Minibinder design against a bacterial NADPH-dependent FMN reductase-like domain-containing protein

Target sequence: MPQRPALAVITASTRDGRFGPVVADWFSARAEEHGAFAVRRVDLADPALDFPAAVDSADAFAVVTPEYNHGYPGPLKEAVDSVHTGWIAKPVGFVSYGGLSGGLRAVEQLRVVFAELHAVTVRDTVSFHGAHVQFREGRAQDADPAAKKLLTTLHWWASALVPVRGSYPA

Starting binder sequence: GKKTLKIKVKAEKAGFKIRKIKVVDLDTGEVVKEFDYDGTEFAIDDKFIDKLEDKLEPNHGYRVKVTFSNDDEEAHRSYFFYEE

Structure prediction before any mutation:
Amino acid sequence: MPQRPALAVITASTRDGRFGPVVADWFSARAEEHGAFAVRRVDLADPALDFPAAVDSADAFAVVTPEYNHGYPGPLKEAVDSVHTGWIAKPVGFVSYGGLSGGLRAVEQLRVVFAELHAVTVRDTVSFHGAHVQFREGRAQDADPAAKKLLTTLHWWASALVPVRGSYPA
Amino acid sequence: GKKTLKIKVKAEKAGFKIRKIKVVDLDTGEVVKEFDYDGTEFAIDDKFIDKLEDKLEPNHGYRVKVTFSNDDEEAHRSYFFYEE
């Protein structure tokens, strides 16, 4: 059997006390249970991380991001900018969290960034509106249908693009 | 503190039962508790949390990995909660 495509689950926050790892662990478990991907954890706070190599080796991405000041975290932008070609012809999905907005403003700003890098952002998202409360109360599972939809769509795109992305007109 | 945690775990596929429950602290990676089980339903609720009380740290996230099986197949599902 062909190997499953690689999904990089990127934890975008790097602040002390950040909630990102909880959300990323949740999404990674959903992805493992879904079964379509080889799941890889990519934590921007990890000092040993070779981020360009992690991006290059992945076939799809799930960016787990908070919304800071209506935008995405600065360290995420620096990391994205450190990769020249590893994004080309690969799908990107978003798992966001925040207060009332659920991080969706950060997501929309990231779509234009990834468009410039020749990636395909997928329409379906997972968003947590008040993530601390949702996880404290055990209600993260309310997002399971959204996670399933996002993973299914990411897999469709990854499967379509892997055979052809080497010929992408760069 | 005050908890409203309520997660129902059900073995929904025909012939499957819950066989093992493993609780991991996401901040430290430590296994808080791991035990065998034999049933079709399990509740991750305040009563379950009370049994773990000495091992839970404030402001840590937790993964409860549940193993399901029949005689032929094994499946896993994880559930998540956050300790205030």
């Amino acid at each position: 059997m062909p190997q499953r495509p690689a999904l990089a689950v990127i934890t975008a926050s790097t602040r002390d006390g950040r909630f990102g790892p909880v959300v990323a662990d949740w999404f990674s478990a959903r992805a493992e249970e879904h079964g379509a991907f080889a799941v890889r954890r990519v934590d921007l706070a990890d000092p040993a991380l070779d981020f360009p190599a992690a991006v290059d080796s992945a076939d799809a991405f799930a960016v787990v991001t908070p919304e800071y000041n209506h935008g995405y975290p600065g360290p995420l932008k620096e990391a994205v900018d450190s990769v020249h070609t590893g994004w080309i012809a690969k799908p990107v999905g978003f798992v966001s969290y925040g207060g009332l907005s659920g991080g969706l403003r950060a997501v929309e700003q990231l779509r234009v960034v990834f468009a410039e890098l020749h990636a395909v952002t997928v329409r379906d998202t997972v968003s947590f509106h008040g993530a601390h409360v949702q996880f404290r109360e055990g209600r993260a599972q309310d997002a399971d249908p959204a996670a399933k939809k996002l993973l299914t769509t990411l897999h469709w795109w990854a499967s379509a693009l892997v055979p052809v992305r080497g010929s992408y007109p760069a | 503190g005050k908890k409203t945690l309520k997660i129902k775990v059900k073995a929904e596929k025909a012939g499957f039962k819950i066989r093992k429950i493993k609780v991991v602290d996401l901040d430290t990676g430590e296994v808080v508790k791991e035990f065998d089980y034999d049933g079709t339903e399990f509740a991750i609720d305040d009563k379950f949390i009370d049994k773990l009380e000495d091992k839970l740290e404030p402001n840590h996230g937790y993964r409860v990995k549940v193993t399901f099986s029949n005689d032929d197949e094994e499946a896993h599902r994880s559930y998540f909660f956050y300790e205030e």

All structures and effects on binding described here were computed predictions, not measurements.

1. Grafting p.Leu5Phe onto the starting binder, the first parent, loosened its predicted grip on the target. Leu5 sat in a binder loop and only grazed target Arg136, Glu137 and Gly138. The mutant had no reliable modelled pose, so poor accommodation of the aromatic ring was only a possible explanation. Leu5 was retained.

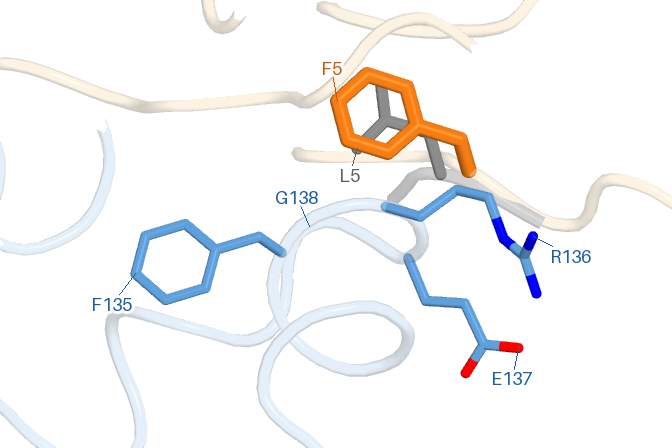
Binder p.Leu5Phe beside target Phe135, Arg136, Glu137 and Gly138, with the old side chain in gray, the new one in orange and target residues in blue. Only one of the repeated predictions is pictured each time, with dashes for its possible hydrogen bonds; some don't hold up in repeat predictions, and the text doesn't count them.

2. Here p.Arg77Pro was examined. Predicted binding was greatly diminished, and the mutation was dropped. Arg77, on binder strand 6, had packed against target Glu33 and formed salt bridges with Glu33 and Asp144, despite the like charge of target Arg30 nearby. The mutant could not be placed with confidence. Proline lacks both the charge and a backbone NH, so it may have removed the ion pairs and distorted the strand.

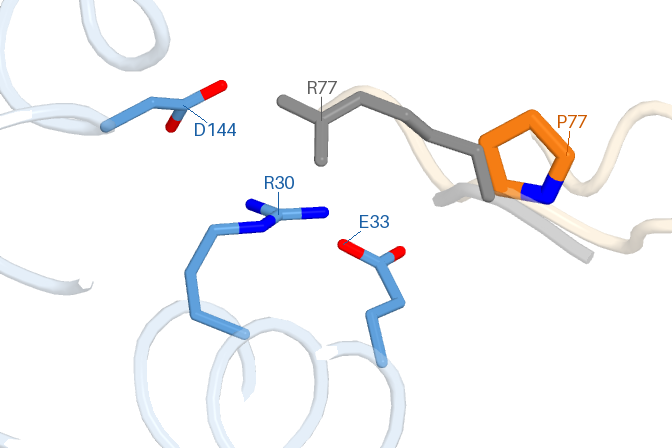
Binder p.Arg77Pro with target Arg30, Glu33 and Asp144.

3. For p.Ser78Tyr, the prediction was a probable impairment, and the parent stood. Ser78, also on strand 6, had hydrogen-bonded through its backbone to target Arg30 and Glu33. No dependable pose emerged with tyrosine. A backbone lying this close to the target helix plausibly left little room for a large ring.

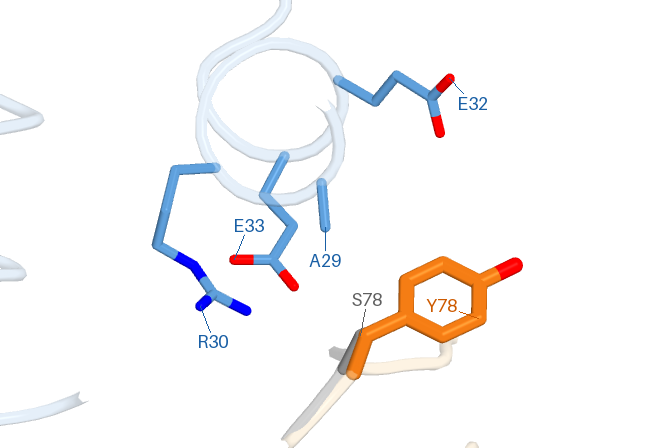
Binder p.Ser78Tyr with target Ala29, Arg30, Glu32 and Glu33.

4. Edited by p.Phe80Met, the binder was expected to bind much less strongly, so Phe80 stayed. Its ring had reached from strand 6 to target Asp25, Trp26, Ala29 and Phe135, a largely hydrophobic patch. The mutant's placement was uncertain, but flexible methionine probably could not replace a broad, rigid ring at a site containing two aromatic residues.

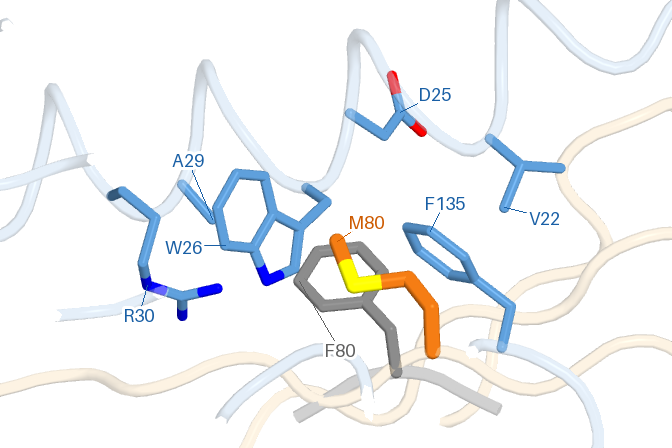
Binder p.Phe80Met with target Val22, Asp25, Trp26, Ala29, Arg30 and Phe135.

5. Introducing p.Asp27Lys greatly improved the predicted grip, and this mutant became the parent. Neither aspartate nor lysine at this loop position made a steady contact with the target, and elsewhere binder Arg77 stopped packing against target Glu33. The contacts did not explain the gain. The charge reversal may have acted at a distance, since neighboring binder Leu26 lay against acidic target Asp25, or it may have settled the binder's own loop.

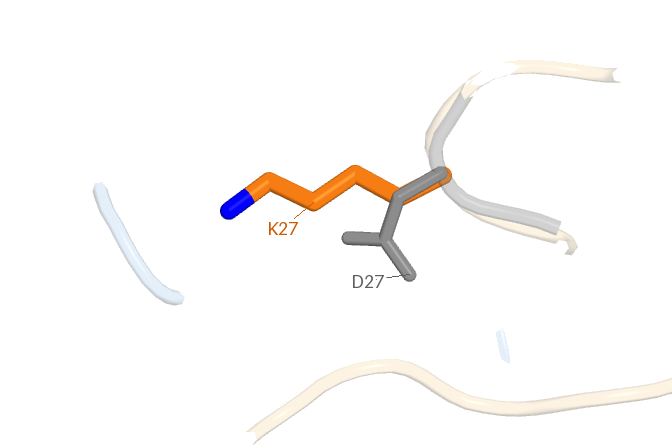
Binder p.Asp27Lys, with no target residue near enough to be drawn.

6. Here p.Arg63Leu and p.Phe81Leu were examined together. Modelled binding was sharply diminished, and neither was kept. On binder strand 5, Leu63 packed against target Ala29, whereas Arg63 had formed a salt bridge with target Glu32. On strand 6, Leu81 lost the slight contact of Phe81 with target Phe135. The interface also rearranged: binder Phe80 exchanged target Ala29 for Val22, binder Leu26 left Val22, and binder Ile7 reached target Gln141. Losing the salt bridge was a plausible cause, but neither mutation was isolated.

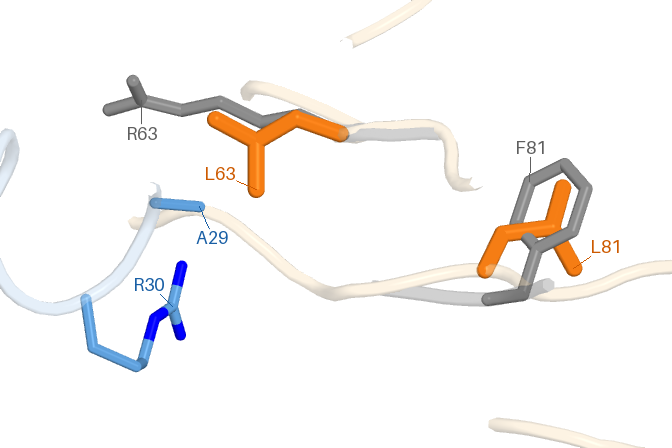
Binder p.Arg63Leu and p.Phe81Leu with target Ala29 and Arg30, the old binder being superimposed on the new pose.

7. The prediction for p.Glu84Asp was a probable wash, leaving the parent in place. At the binder's C-terminus, both acids packed against target Arg136 and formed a salt bridge with it. The flexible chain end apparently tolerated a side chain one carbon shorter.

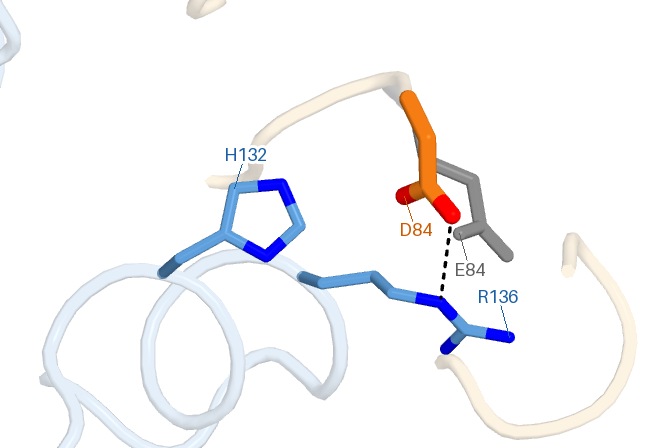
Binder p.Glu84Asp with target His132 and Arg136.

8. With p.Leu5Tyr and p.Gly61Val, the binder was expected to bind far less strongly, and both were discarded. In the parent, Leu5 packed against target Glu137; Tyr5 instead met target Gly138 and hydrogen-bonded to the backbone of target Arg136. Val61, on strand 5, packed against target Phe19 and Val22, where glycine had only brushed Val22. Binder Tyr82 gained contacts with Arg136 but lost Phe19 and its backbone-to-backbone hydrogen bond with target Phe135, while binder Ile7 left Gly138. Added bulk at either position may have displaced better interactions than it created.

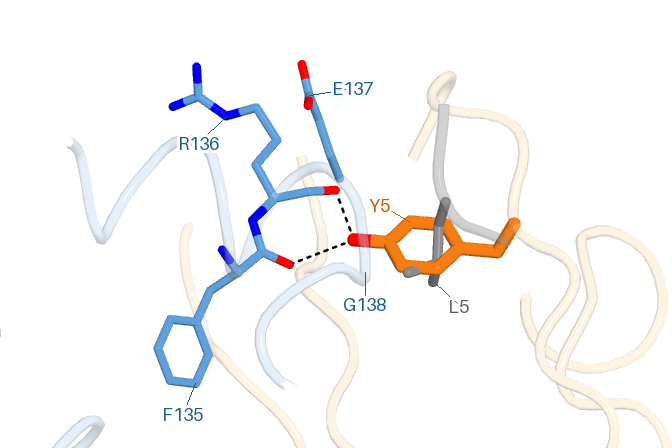
Binder p.Leu5Tyr with target Phe135, Arg136, Glu137 and Gly138.

9. Grafting p.Thr4Lys and p.Glu83Ile onto the parent improved its predicted grip, and both were carried forward in a new parent. Thr4, in the binder's N-terminal loop, had lightly touched target Arg136 and Glu137, and Lys4 touched only Glu137, just as lightly. Position 83, on strand 6, had no steady target contact before or after. No new contact accounted for the gain. Lysine may have suited the nearby acid, or isoleucine may have stabilized the strand, but their contributions could not be separated.

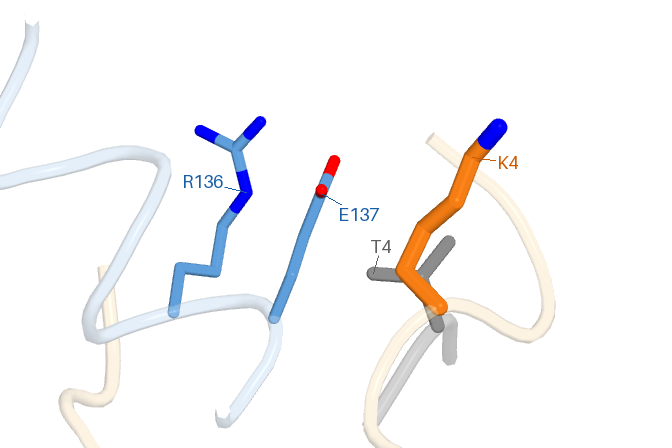
Binder p.Thr4Lys with target Arg136 and Glu137.

10. Here p.Glu84Asp was examined in the new parent. Predicted binding was essentially unaffected, and Glu84 stayed. Aspartate again preserved the packing and salt bridge with target Arg136, suggesting that either acid could serve.

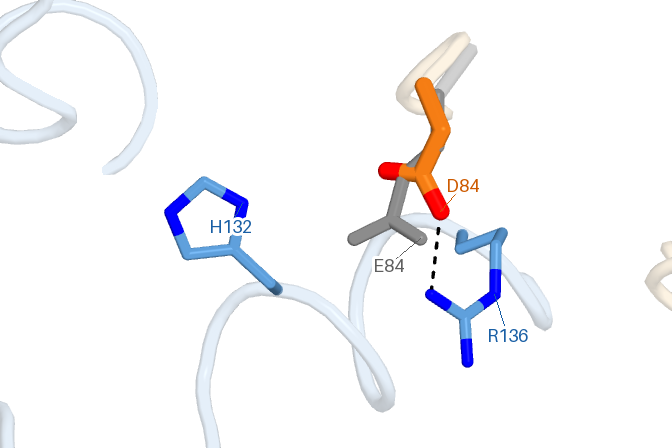
Binder p.Glu84Asp with target His132 and Arg136.

11. For p.Ser78His, the prediction was a probable severe impairment, so serine was kept. His78 retained the backbone hydrogen bonds to target Arg30 and Glu33 and added packing against target Ala29, but binder Arg63 lost its salt bridge with target Glu32. The ring may have crowded out that pairing. Together with the tyrosine mutant, this suggested that position 78 favored a small side chain.

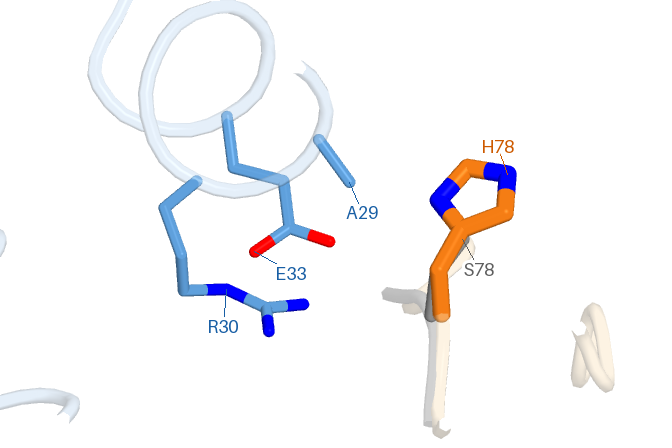
Binder p.Ser78His with target Ala29, Arg30 and Glu33.

12. Edited by p.Asp71Gly, the binder was expected to bind about as strongly, and the parent was unchanged. Neither residue at this loop position made steady contact with the target. Removing a negative charge from the binder was therefore not always enough to improve the prediction.

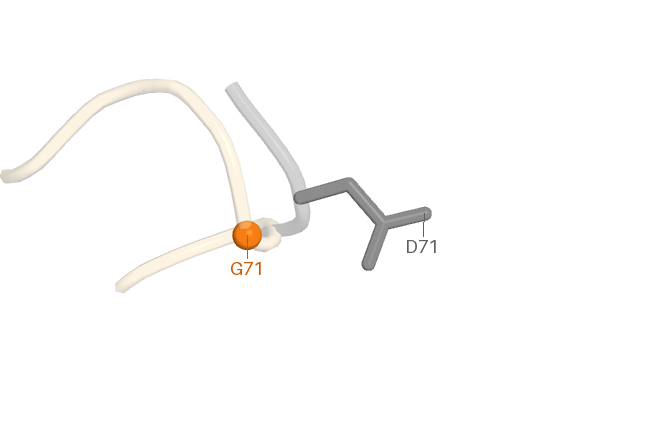
Binder p.Asp71Gly, with no target residue within drawing range.

13. Adding p.Val32Ile and p.Glu84Asp to the parent left its predicted grip about the same, and neither was adopted. Binder position 32, on strand 3, had no steady target contact with either branched hydrophobic residue. Asp84 engaged target Arg136 as glutamate had, so the interface chemistry was conserved.

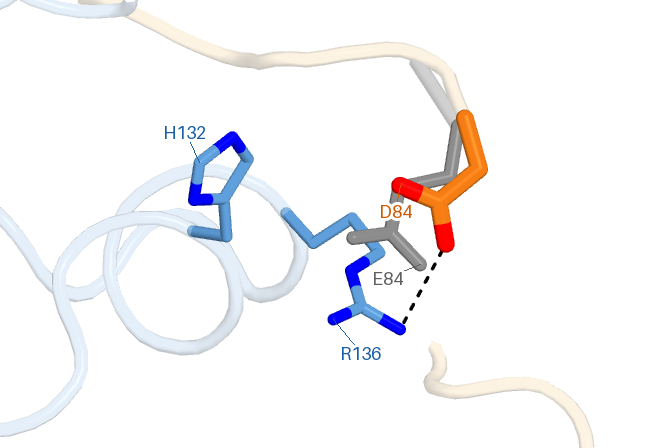
Binder p.Glu84Asp with target His132 and Arg136.

14. Here p.Lys4Arg was examined. Modelled binding was largely unaffected, and Lys4 remained. Both side chains were positively charged and only skimmed target Glu137, so arginine's additional hydrogen-bond donors apparently found little use.

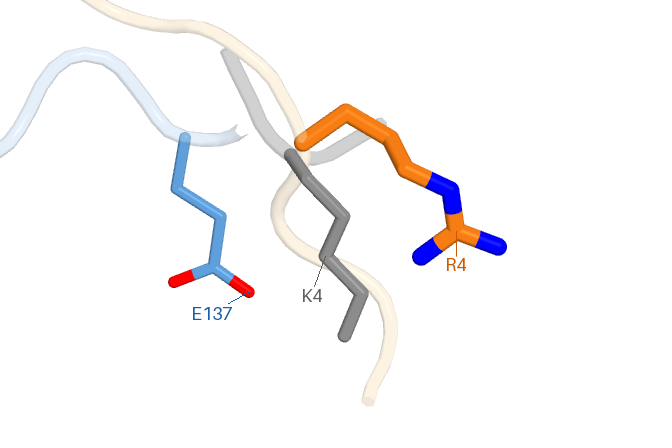
Binder p.Lys4Arg with target Glu137.

15. The combination of p.Pro58Lys and p.Glu84Asp was predicted to be a probable wash and was not carried forward. Binder loop position 58 had no steady target contact as proline or lysine, and Asp84 maintained the salt bridge with target Arg136. An extra positive charge at this site offered no evident benefit.

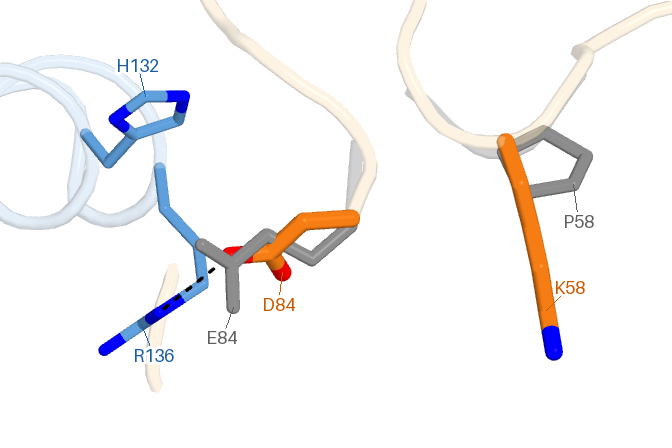
Binder p.Glu84Asp and p.Pro58Lys, with target His132 and Arg136.

16. With p.Lys6Thr and p.Glu84Tyr, the binder was expected to bind less strongly, and the parent was retained. Lys6, in the N-terminal loop, had made a backbone-to-backbone hydrogen bond with target Glu137, whereas Thr6 only grazed Glu137 and Gly138. Tyr84 still packed against target Arg136, but its neutral side chain could not form the salt bridge. Binder Tyr79 gained packing against target Gln141, which apparently did not compensate. Either lost polar interaction could have contributed.

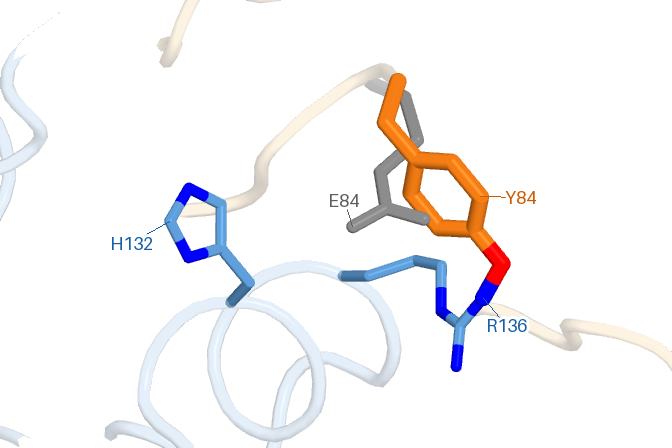
Binder p.Glu84Tyr with target His132 and Arg136.

17. Grafting p.Ile7Met and p.Gly61Val onto the parent greatly loosened its predicted grip, and both were rejected. Met7, on binder strand 1, packed against target Gly138 as isoleucine had. Val61 pressed against target Val22, while binder Leu26 lost that contact and binder Tyr82 lost its backbone hydrogen bond with target Phe135. That bond disappeared in both mutants containing Val61, suggesting that valine wedged the surfaces apart, although it was never tested alone.

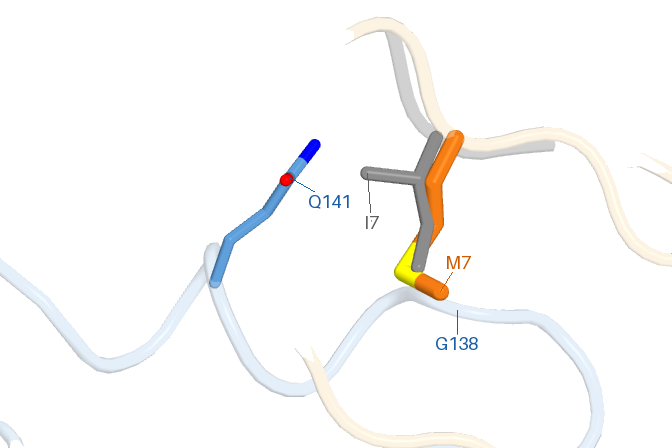
Binder p.Ile7Met with target Gly138 and Gln141.

The best design was mutant 9, which carried p.Thr4Lys, p.Asp27Lys and p.Glu83Ile. Its interface was modelled with confidence, and its predicted binding was far better than that of the starting binder.

Final binder sequence: GKKKLKIKVKAEKAGFKIRKIKVVDLKTGEVVKEFDYDGTEFAIDDKFIDKLEDKLEPNHGYRVKVTFSNDDEEAHRSYFFYIE

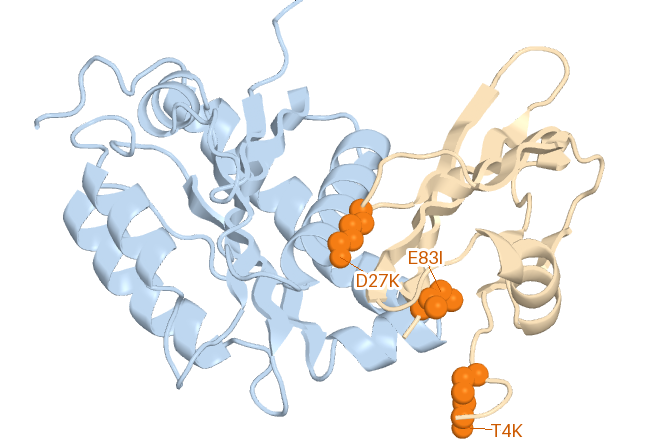
The final complex, with the target in pale blue, the binder in pale orange and side chains that differ from the start as orange spheres.

Overall, the predictions favored an aromatic core along binder strand 6. Phe80 covered target Asp25, Trp26, Ala29 and Phe135. Tyr82, which was never mutated, packed against target Phe19, His132 and Phe135 and paired with the Phe135 backbone. Hydrophobic binder Leu26 lay against target Val22 and Asp25.

Around this core, the predictions favored a small residue at binder position 78, whose backbone bonded to target Arg30 and Glu33, a positive side chain at 63 for target Glu32, and either acid at 84 for target Arg136. Binder Leu5, Lys6 and Ile7 held target Glu137 and Gly138 through aliphatic packing and a backbone hydrogen bond. Lys27, and Lys4 with Ile83, were favored despite making no firm target contact.

The predictions argued against proline at binder position 77, rings at 5 or 78, methionine at 80 and, less certainly, valine in place of Gly61. Extra packing did not pay off in mutants that also lost an existing salt bridge or backbone hydrogen bond.